# Side-chain swaps in a nanobody against PrtN

The nanobody covers a surface of PrtN, a transcriptional regulator of pyocin genes, that comprises the N-terminal tail, a face of the first helix, short stretches of strand, a threonine-bearing loop and the start of a later helix. All structures and binding effects described here are model predictions, not experimental findings.

Target sequence: MPRQETVELVYRIFGDVLVPLEQVRERWFRNLNKENFSKALACGRIALPVTTLDDSHKAMQFVALDHLAAYVDQRANQAG

Starting nanobody: QVQLVESGGGLVQAGGSLRLSCGASGTTSGIFYTGWYRQASGKQRELVASIFSDGVTLYADSVKGRFTISRDNAKNTVYLQMNSLKPEDTAVYYCKALRQVRRIVTQYWGQGTQVTVSS

Modelled complex:
Amino acid sequence: MPRQETVELVYRIFGDVLVPLEQVRERWFRNLNKENFSKALACGRIALPVTTLDDSHKAMQFVALDHLAAYVDQRANQAG
Amino acid sequence: QVQLVESGGGLVQAGGSLRLSCGASGTTSGIFYTGWYRQASGKQRELVASIFSDGVTLYADSVKGRFTISRDNAKNTVYLQMNSLKPEDTAVYYCKALRQVRRIVTQYWGQGTQVTVSS
Repeated sequence: MPRQETVELVYRIFGDVLVPLEQVRERWFRNLNKENFSKALACGRIALPVTTLDDSHKAMQFVALDHLAAYVDQRANQAG
Repeated sequence: QVQLVESGGGLVQAGGSLRLSCGASGTTSGIFYTGWYRQASGKQRELVASIFSDGVTLYADSVKGRFTISRDNAKNTVYLQMNSLKPEDTAVYYCKALRQVRRIVTQYWGQGTQVTVSS
């Protein structure tokens, strides 16, 4: 379970409880273009569960806020 | 399908308290998020408080320390305890749930309950 402070911080950054995946890339992974970001998610190098609102091939992808906060806490622990 | 029914709204004096309930019925497995939102007349709907299935909570700055969200899984009900109410808390309060089945998330809203705080 992520720290409450991290949840609040991430919410201030993104402003939503379902965050479009492209916003996550733009703010936290700008060093990766869309293709390389997608590959990193697919191979598990970036451990973020991704969800959609429908089954469409072109459906917009999202990350839930609690998963973003957990990712941040996990990275902080690895650095510490 | 999920149906959400809000209750507990009403008229209260400034400084008073109310407890809102959001009861969920239907196919409730997979609900991972329940949030309270409010909309004052002429304003946009805003997040007030929310709770994820893992227990993570989130509060708007304007309600921190005064409102508490909690969940009773046995009753499929999420509560919003509102203390130290102010006239600016006057709004229609809506319950929202997010339900995930596999990778698809579906959003559900209740019909709303009016909260009016008089000075």

Residues are numbered sequentially along each chain, not by an antibody convention. Every swap is made in the binder, and each step is compared with the running best, initially the starting nanobody.

## The target's N-terminal region and threonine-bearing loop

Step 1 makes V56W in CDR2, and the variant is predicted to bind much more weakly. The valine lies against target M1, P2 and V7, whereas the tryptophan variant cannot be placed reliably. An indole ring may be too large for this corner. Valine stays.

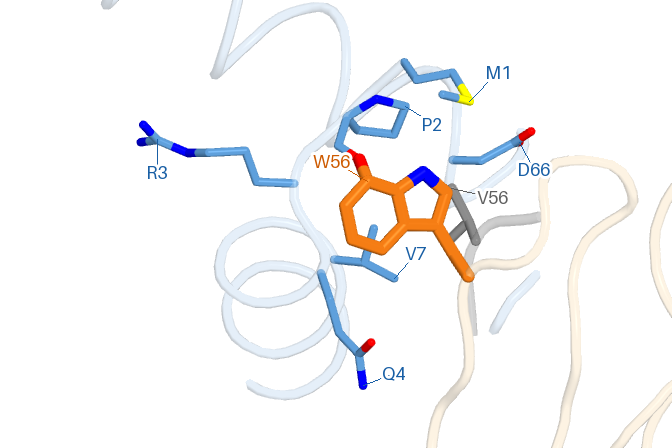
V56W near target M1, P2, Q4 and V7, with the old side chain in gray, the new one in orange and target residues in blue. In every panel, a dashed line is a polar contact in that particular model; some don't hold up in repeat predictions, and the text doesn't count them.

In step 2, R103Y in CDR3 gives weaker predicted binding. The arginine hydrogen-bonds through its backbone to target T51 and T52, and the variant's position on the target is uncertain. Tyrosine offers the same backbone groups, so these contacts do not explain the loss. The swap is dropped.

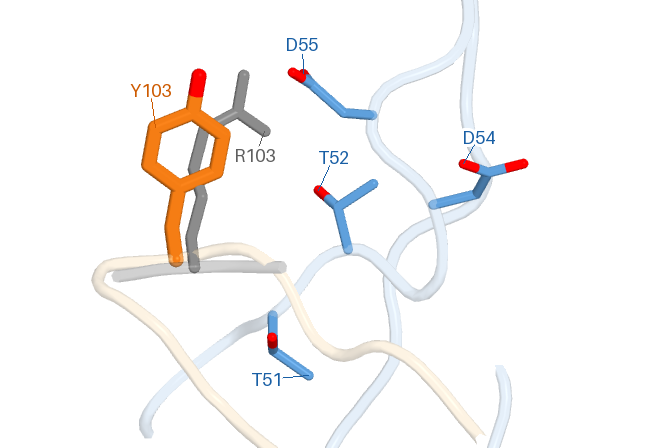
R103Y beside target T51, T52, D54 and D55.

Step 3 introduces L58A in CDR2, which is predicted to bind much more weakly. Leucine rests against E8 and Y11 on the target's first helix, and with alanine no dependable binding mode emerges. A methyl group probably falls short of that surface, and leucine is retained.

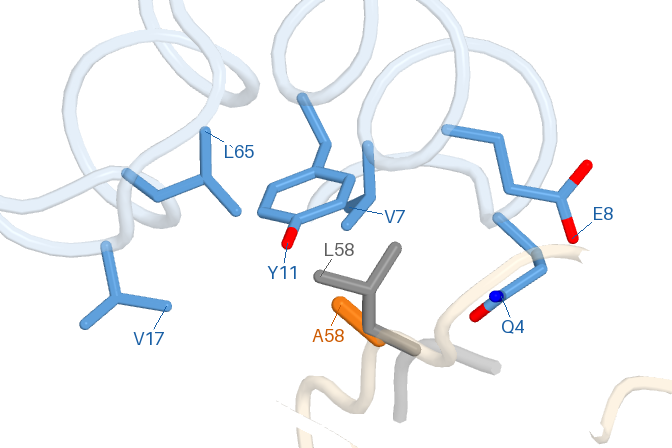
L58A facing target V7, E8 and Y11.

With V105T in CDR3, step 4 is predicted to bind much more tightly. Valine touches target T51 and L53 and pairs backbone to backbone with T52. Threonine keeps the pairing and adds hydrogen bonds to target T51 through both its side chain and its backbone. It has nearly the shape of valine, so its hydroxyl plausibly satisfies a polar neighbor without needing more room. This design becomes the running best.

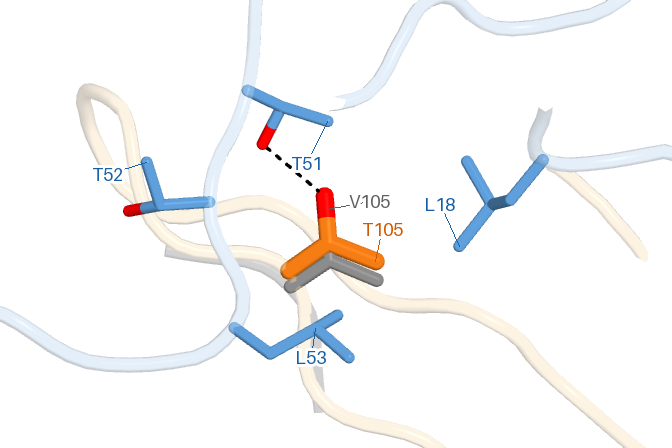
V105T among target L18, T51, T52 and L53.

## CDR2 beside target D66 and Q4

Step 5 swaps D54N in CDR2, and predicted binding is tighter. The binder's aspartate sits close to target D66, another negative charge, while the asparagine is neutral and lies against target M1. Relief of repulsion is the likely benefit. The swap joins V105T in the running best.

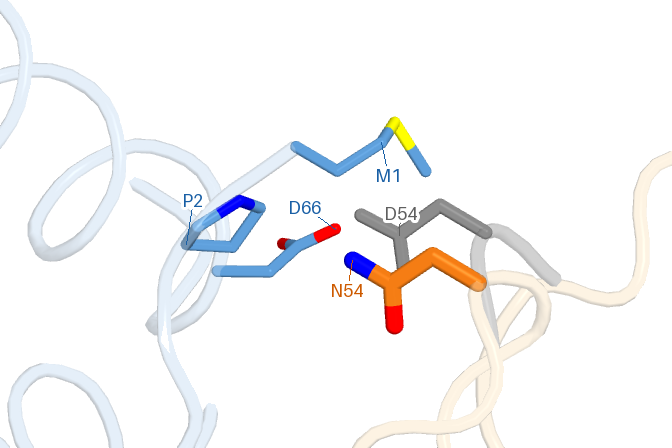
D54N near target M1, P2 and D66.

In step 6, T57I in CDR2 leaves predicted binding about the same. Both residues hydrogen-bond to target Q4 through their backbone, which may explain why the choice of side chain matters little. Threonine stays.

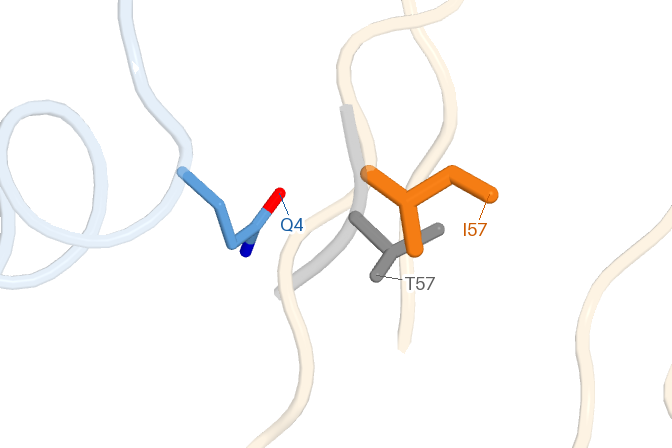
T57I beside target Q4.

## The nonpolar patch around target V17 and L18

Step 7 makes L98K in CDR3, a variant predicted to bind much more weakly. Leucine meets target L18, but with lysine the complex has no trustworthy arrangement. A charged, flexible chain is probably a poor substitute against this nonpolar residue, and it is discarded.

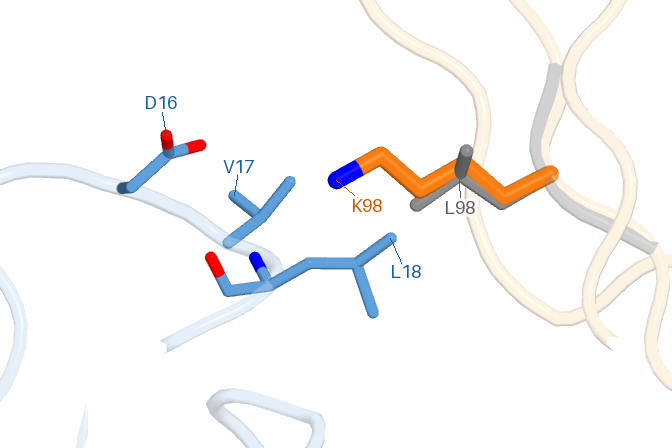
L98K, with the variant laid onto the earlier design's pose, near target D16, V17 and L18.

For L98G in step 8, predicted binding is also much weaker. Glycine has no side chain to reach target L18 and makes no consistent contact. Binder Q107 now meets L18 and binder T105 touches target L53, while binder F52 loses target L65. The new contacts apparently cannot replace the leucine, which stays.

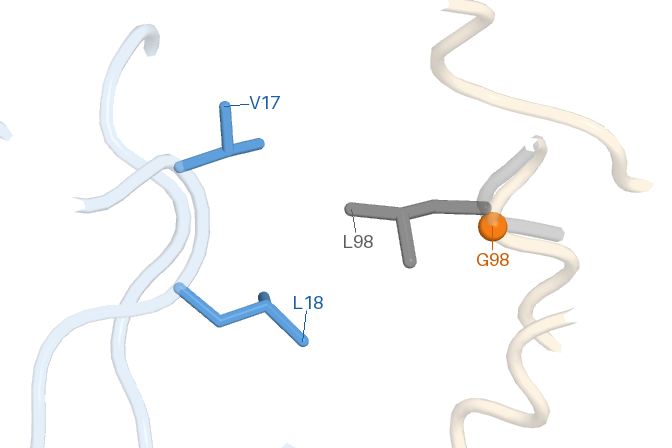
L98G opposite target V17 and L18.

Step 9 introduces F52L in CDR2 and is predicted to bind much more weakly. The phenylalanine spans target V17, L65 and D66, whereas leucine only grazes V7 and D66. Although binder T105 gains contact with target L53, the broad ring seems necessary to fill this site, and it is retained.

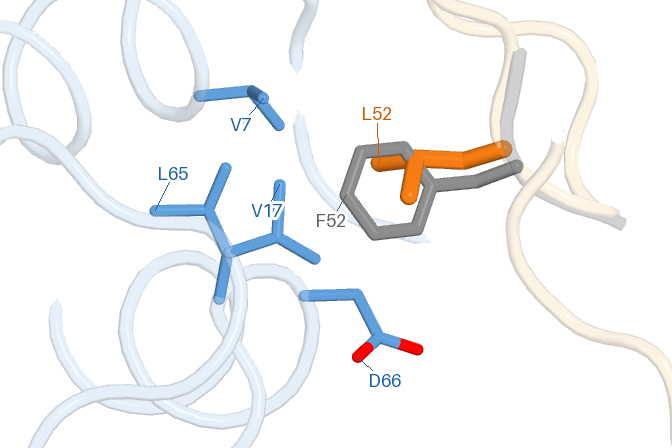
F52L among target V7, V17, L65 and D66.

## Target M1, the first helix and L18

With N54T in step 10, predicted binding is essentially unchanged. Asparagine lies against target M1, and threonine just brushes M1 and D66. The similar result for both neutral residues suggests that removing the negative charge matters more than the M1 contact. Asparagine remains in the running best.

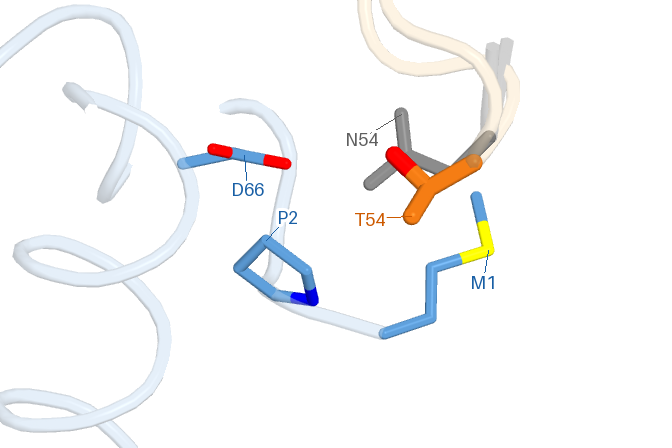
N54T near target M1, P2 and D66.

Step 11 makes L58Y, which is predicted to bind more weakly. In the running best, leucine touches target V7, E8 and Y11. Tyrosine keeps E8 and Y11 but loses V7, while binder T57 gains a side-chain hydrogen bond to target Q4. Taken with the alanine result, this suggests that the helix suits a medium-sized, branched side chain. Leucine stays.

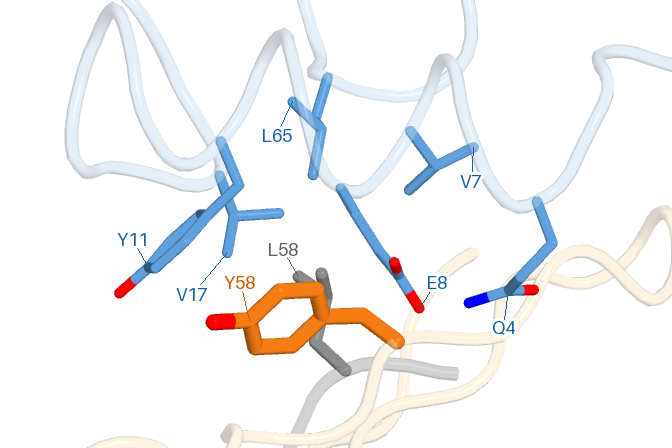
L58Y facing target V7, E8 and Y11.

In step 12, L98A gives much weaker predicted binding. Alanine has no lasting hold on the target, and as with glycine, binder Q107 takes up target L18 while binder F52 loses target L65. A new hydrogen bond from binder N54 to target D66 does not appear to compensate, and the swap is dropped.

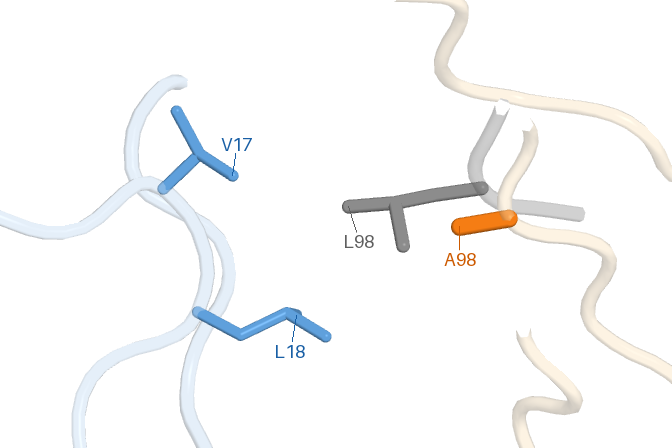
L98A opposite target V17 and L18.

The L98V variant of step 13 is predicted to bind much more weakly too. Valine only skims target V17 and L18. Binder Q107 again contacts L18, and binder T105 loses its backbone hydrogen bond to target T51. Nonpolar character alone seems insufficient without the reach of leucine, which is kept.

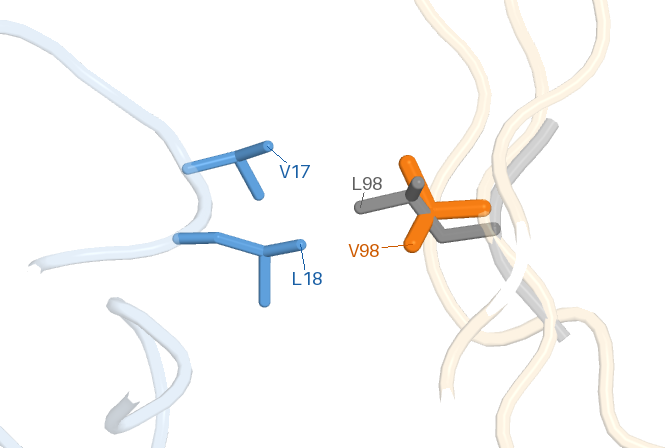
L98V opposite target V17 and L18.

## Target T51 and T52 and the N-terminal tail

Step 14 introduces T105Y, and predicted binding is much weaker. Threonine nestles against target T51, hydrogen-bonds to it and pairs with the T52 backbone, while the tyrosine variant finds no reliable placement. Tyrosine also has a hydroxyl, but carries it on a large ring that probably crowds the loop. Threonine stays.

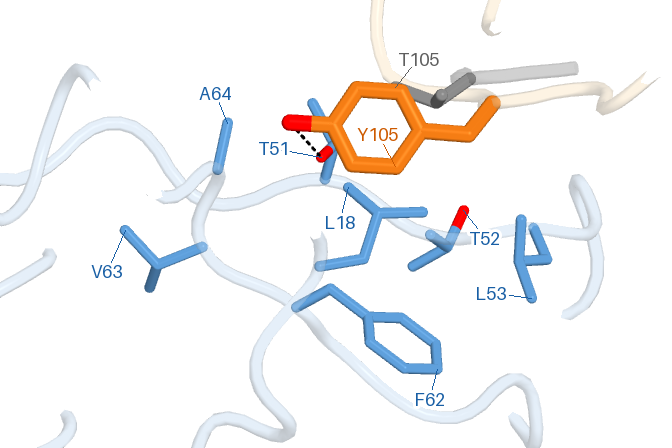
T105Y near target L18, T51, T52 and L53.

With V56N, step 15 is predicted to bind more tightly. In the running best, the valine touches only target V7. Asparagine preserves that contact and adds hydrogen bonds to the target's P2 backbone and Q4 side chain. A compact amide seems to use the polar groups here while avoiding the bulk of tryptophan. The swap is carried forward.

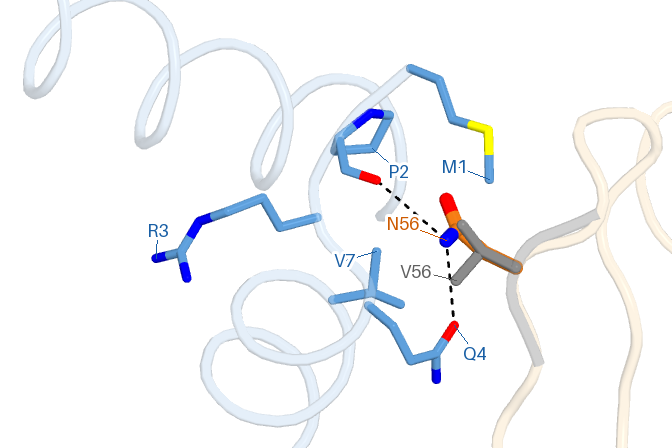
V56N beside target P2, Q4 and V7.

Step 16 applies R103Y to this design, with no appreciable change in predicted binding. Tyrosine preserves the backbone hydrogen bonds to target T51 and T52, although binder T105 loses its close packing against T51. The same swap was predicted to weaken the starting design, so its effect seems to depend on the rest of the interface, though no single intervening swap can be credited. Arginine is retained.

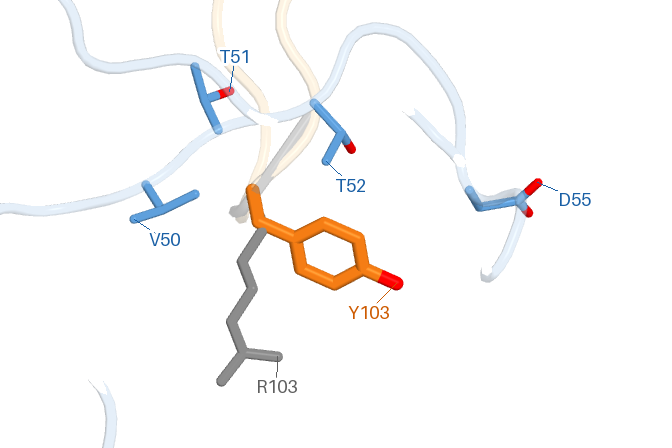
R103Y beside target V50, T51, T52 and D55.

## The assembled interface

The best design overall carries D54N + V56N + V105T. It is predicted to bind much more tightly than the starting nanobody, and its interface is modelled with confidence.

Final nanobody: QVQLVESGGGLVQAGGSLRLSCGASGTTSGIFYTGWYRQASGKQRELVASIFSNGNTLYADSVKGRFTISRDNAKNTVYLQMNSLKPEDTAVYYCKALRQVRRITTQYWGQGTQVTVSS

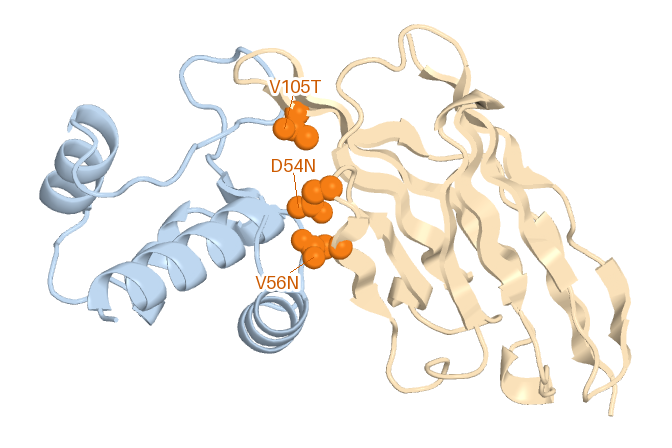
The whole final complex, with the target in pale blue, the binder in pale orange and the side chains that differ from the start as orange spheres.

The predictions favor a binder whose nonpolar contacts are closely matched in size: leucine at position 98 against target L18, phenylalanine at 52 across target V17, L65 and D66, and leucine at 58 along target V7, E8 and Y11. Around these, they favor compact, neutral polar residues: threonine at binder position 105 for target T51, asparagine at 56 for target P2 and Q4, and asparagine or threonine at 54 near target D66.

Binder positions 57 and 103 hydrogen-bond through the backbone and appear more tolerant, although at 103 this holds only in the improved design. The model also places binder Y33 against target V17, binder L47 against target Y11 and binder D61 in a salt bridge with target R12, but no swap tests these contacts.

The predictions argue against a negative charge at binder position 54, large rings at 56 or 105, tyrosine at 58, lysine at 98, and smaller side chains at 52, 58 or 98.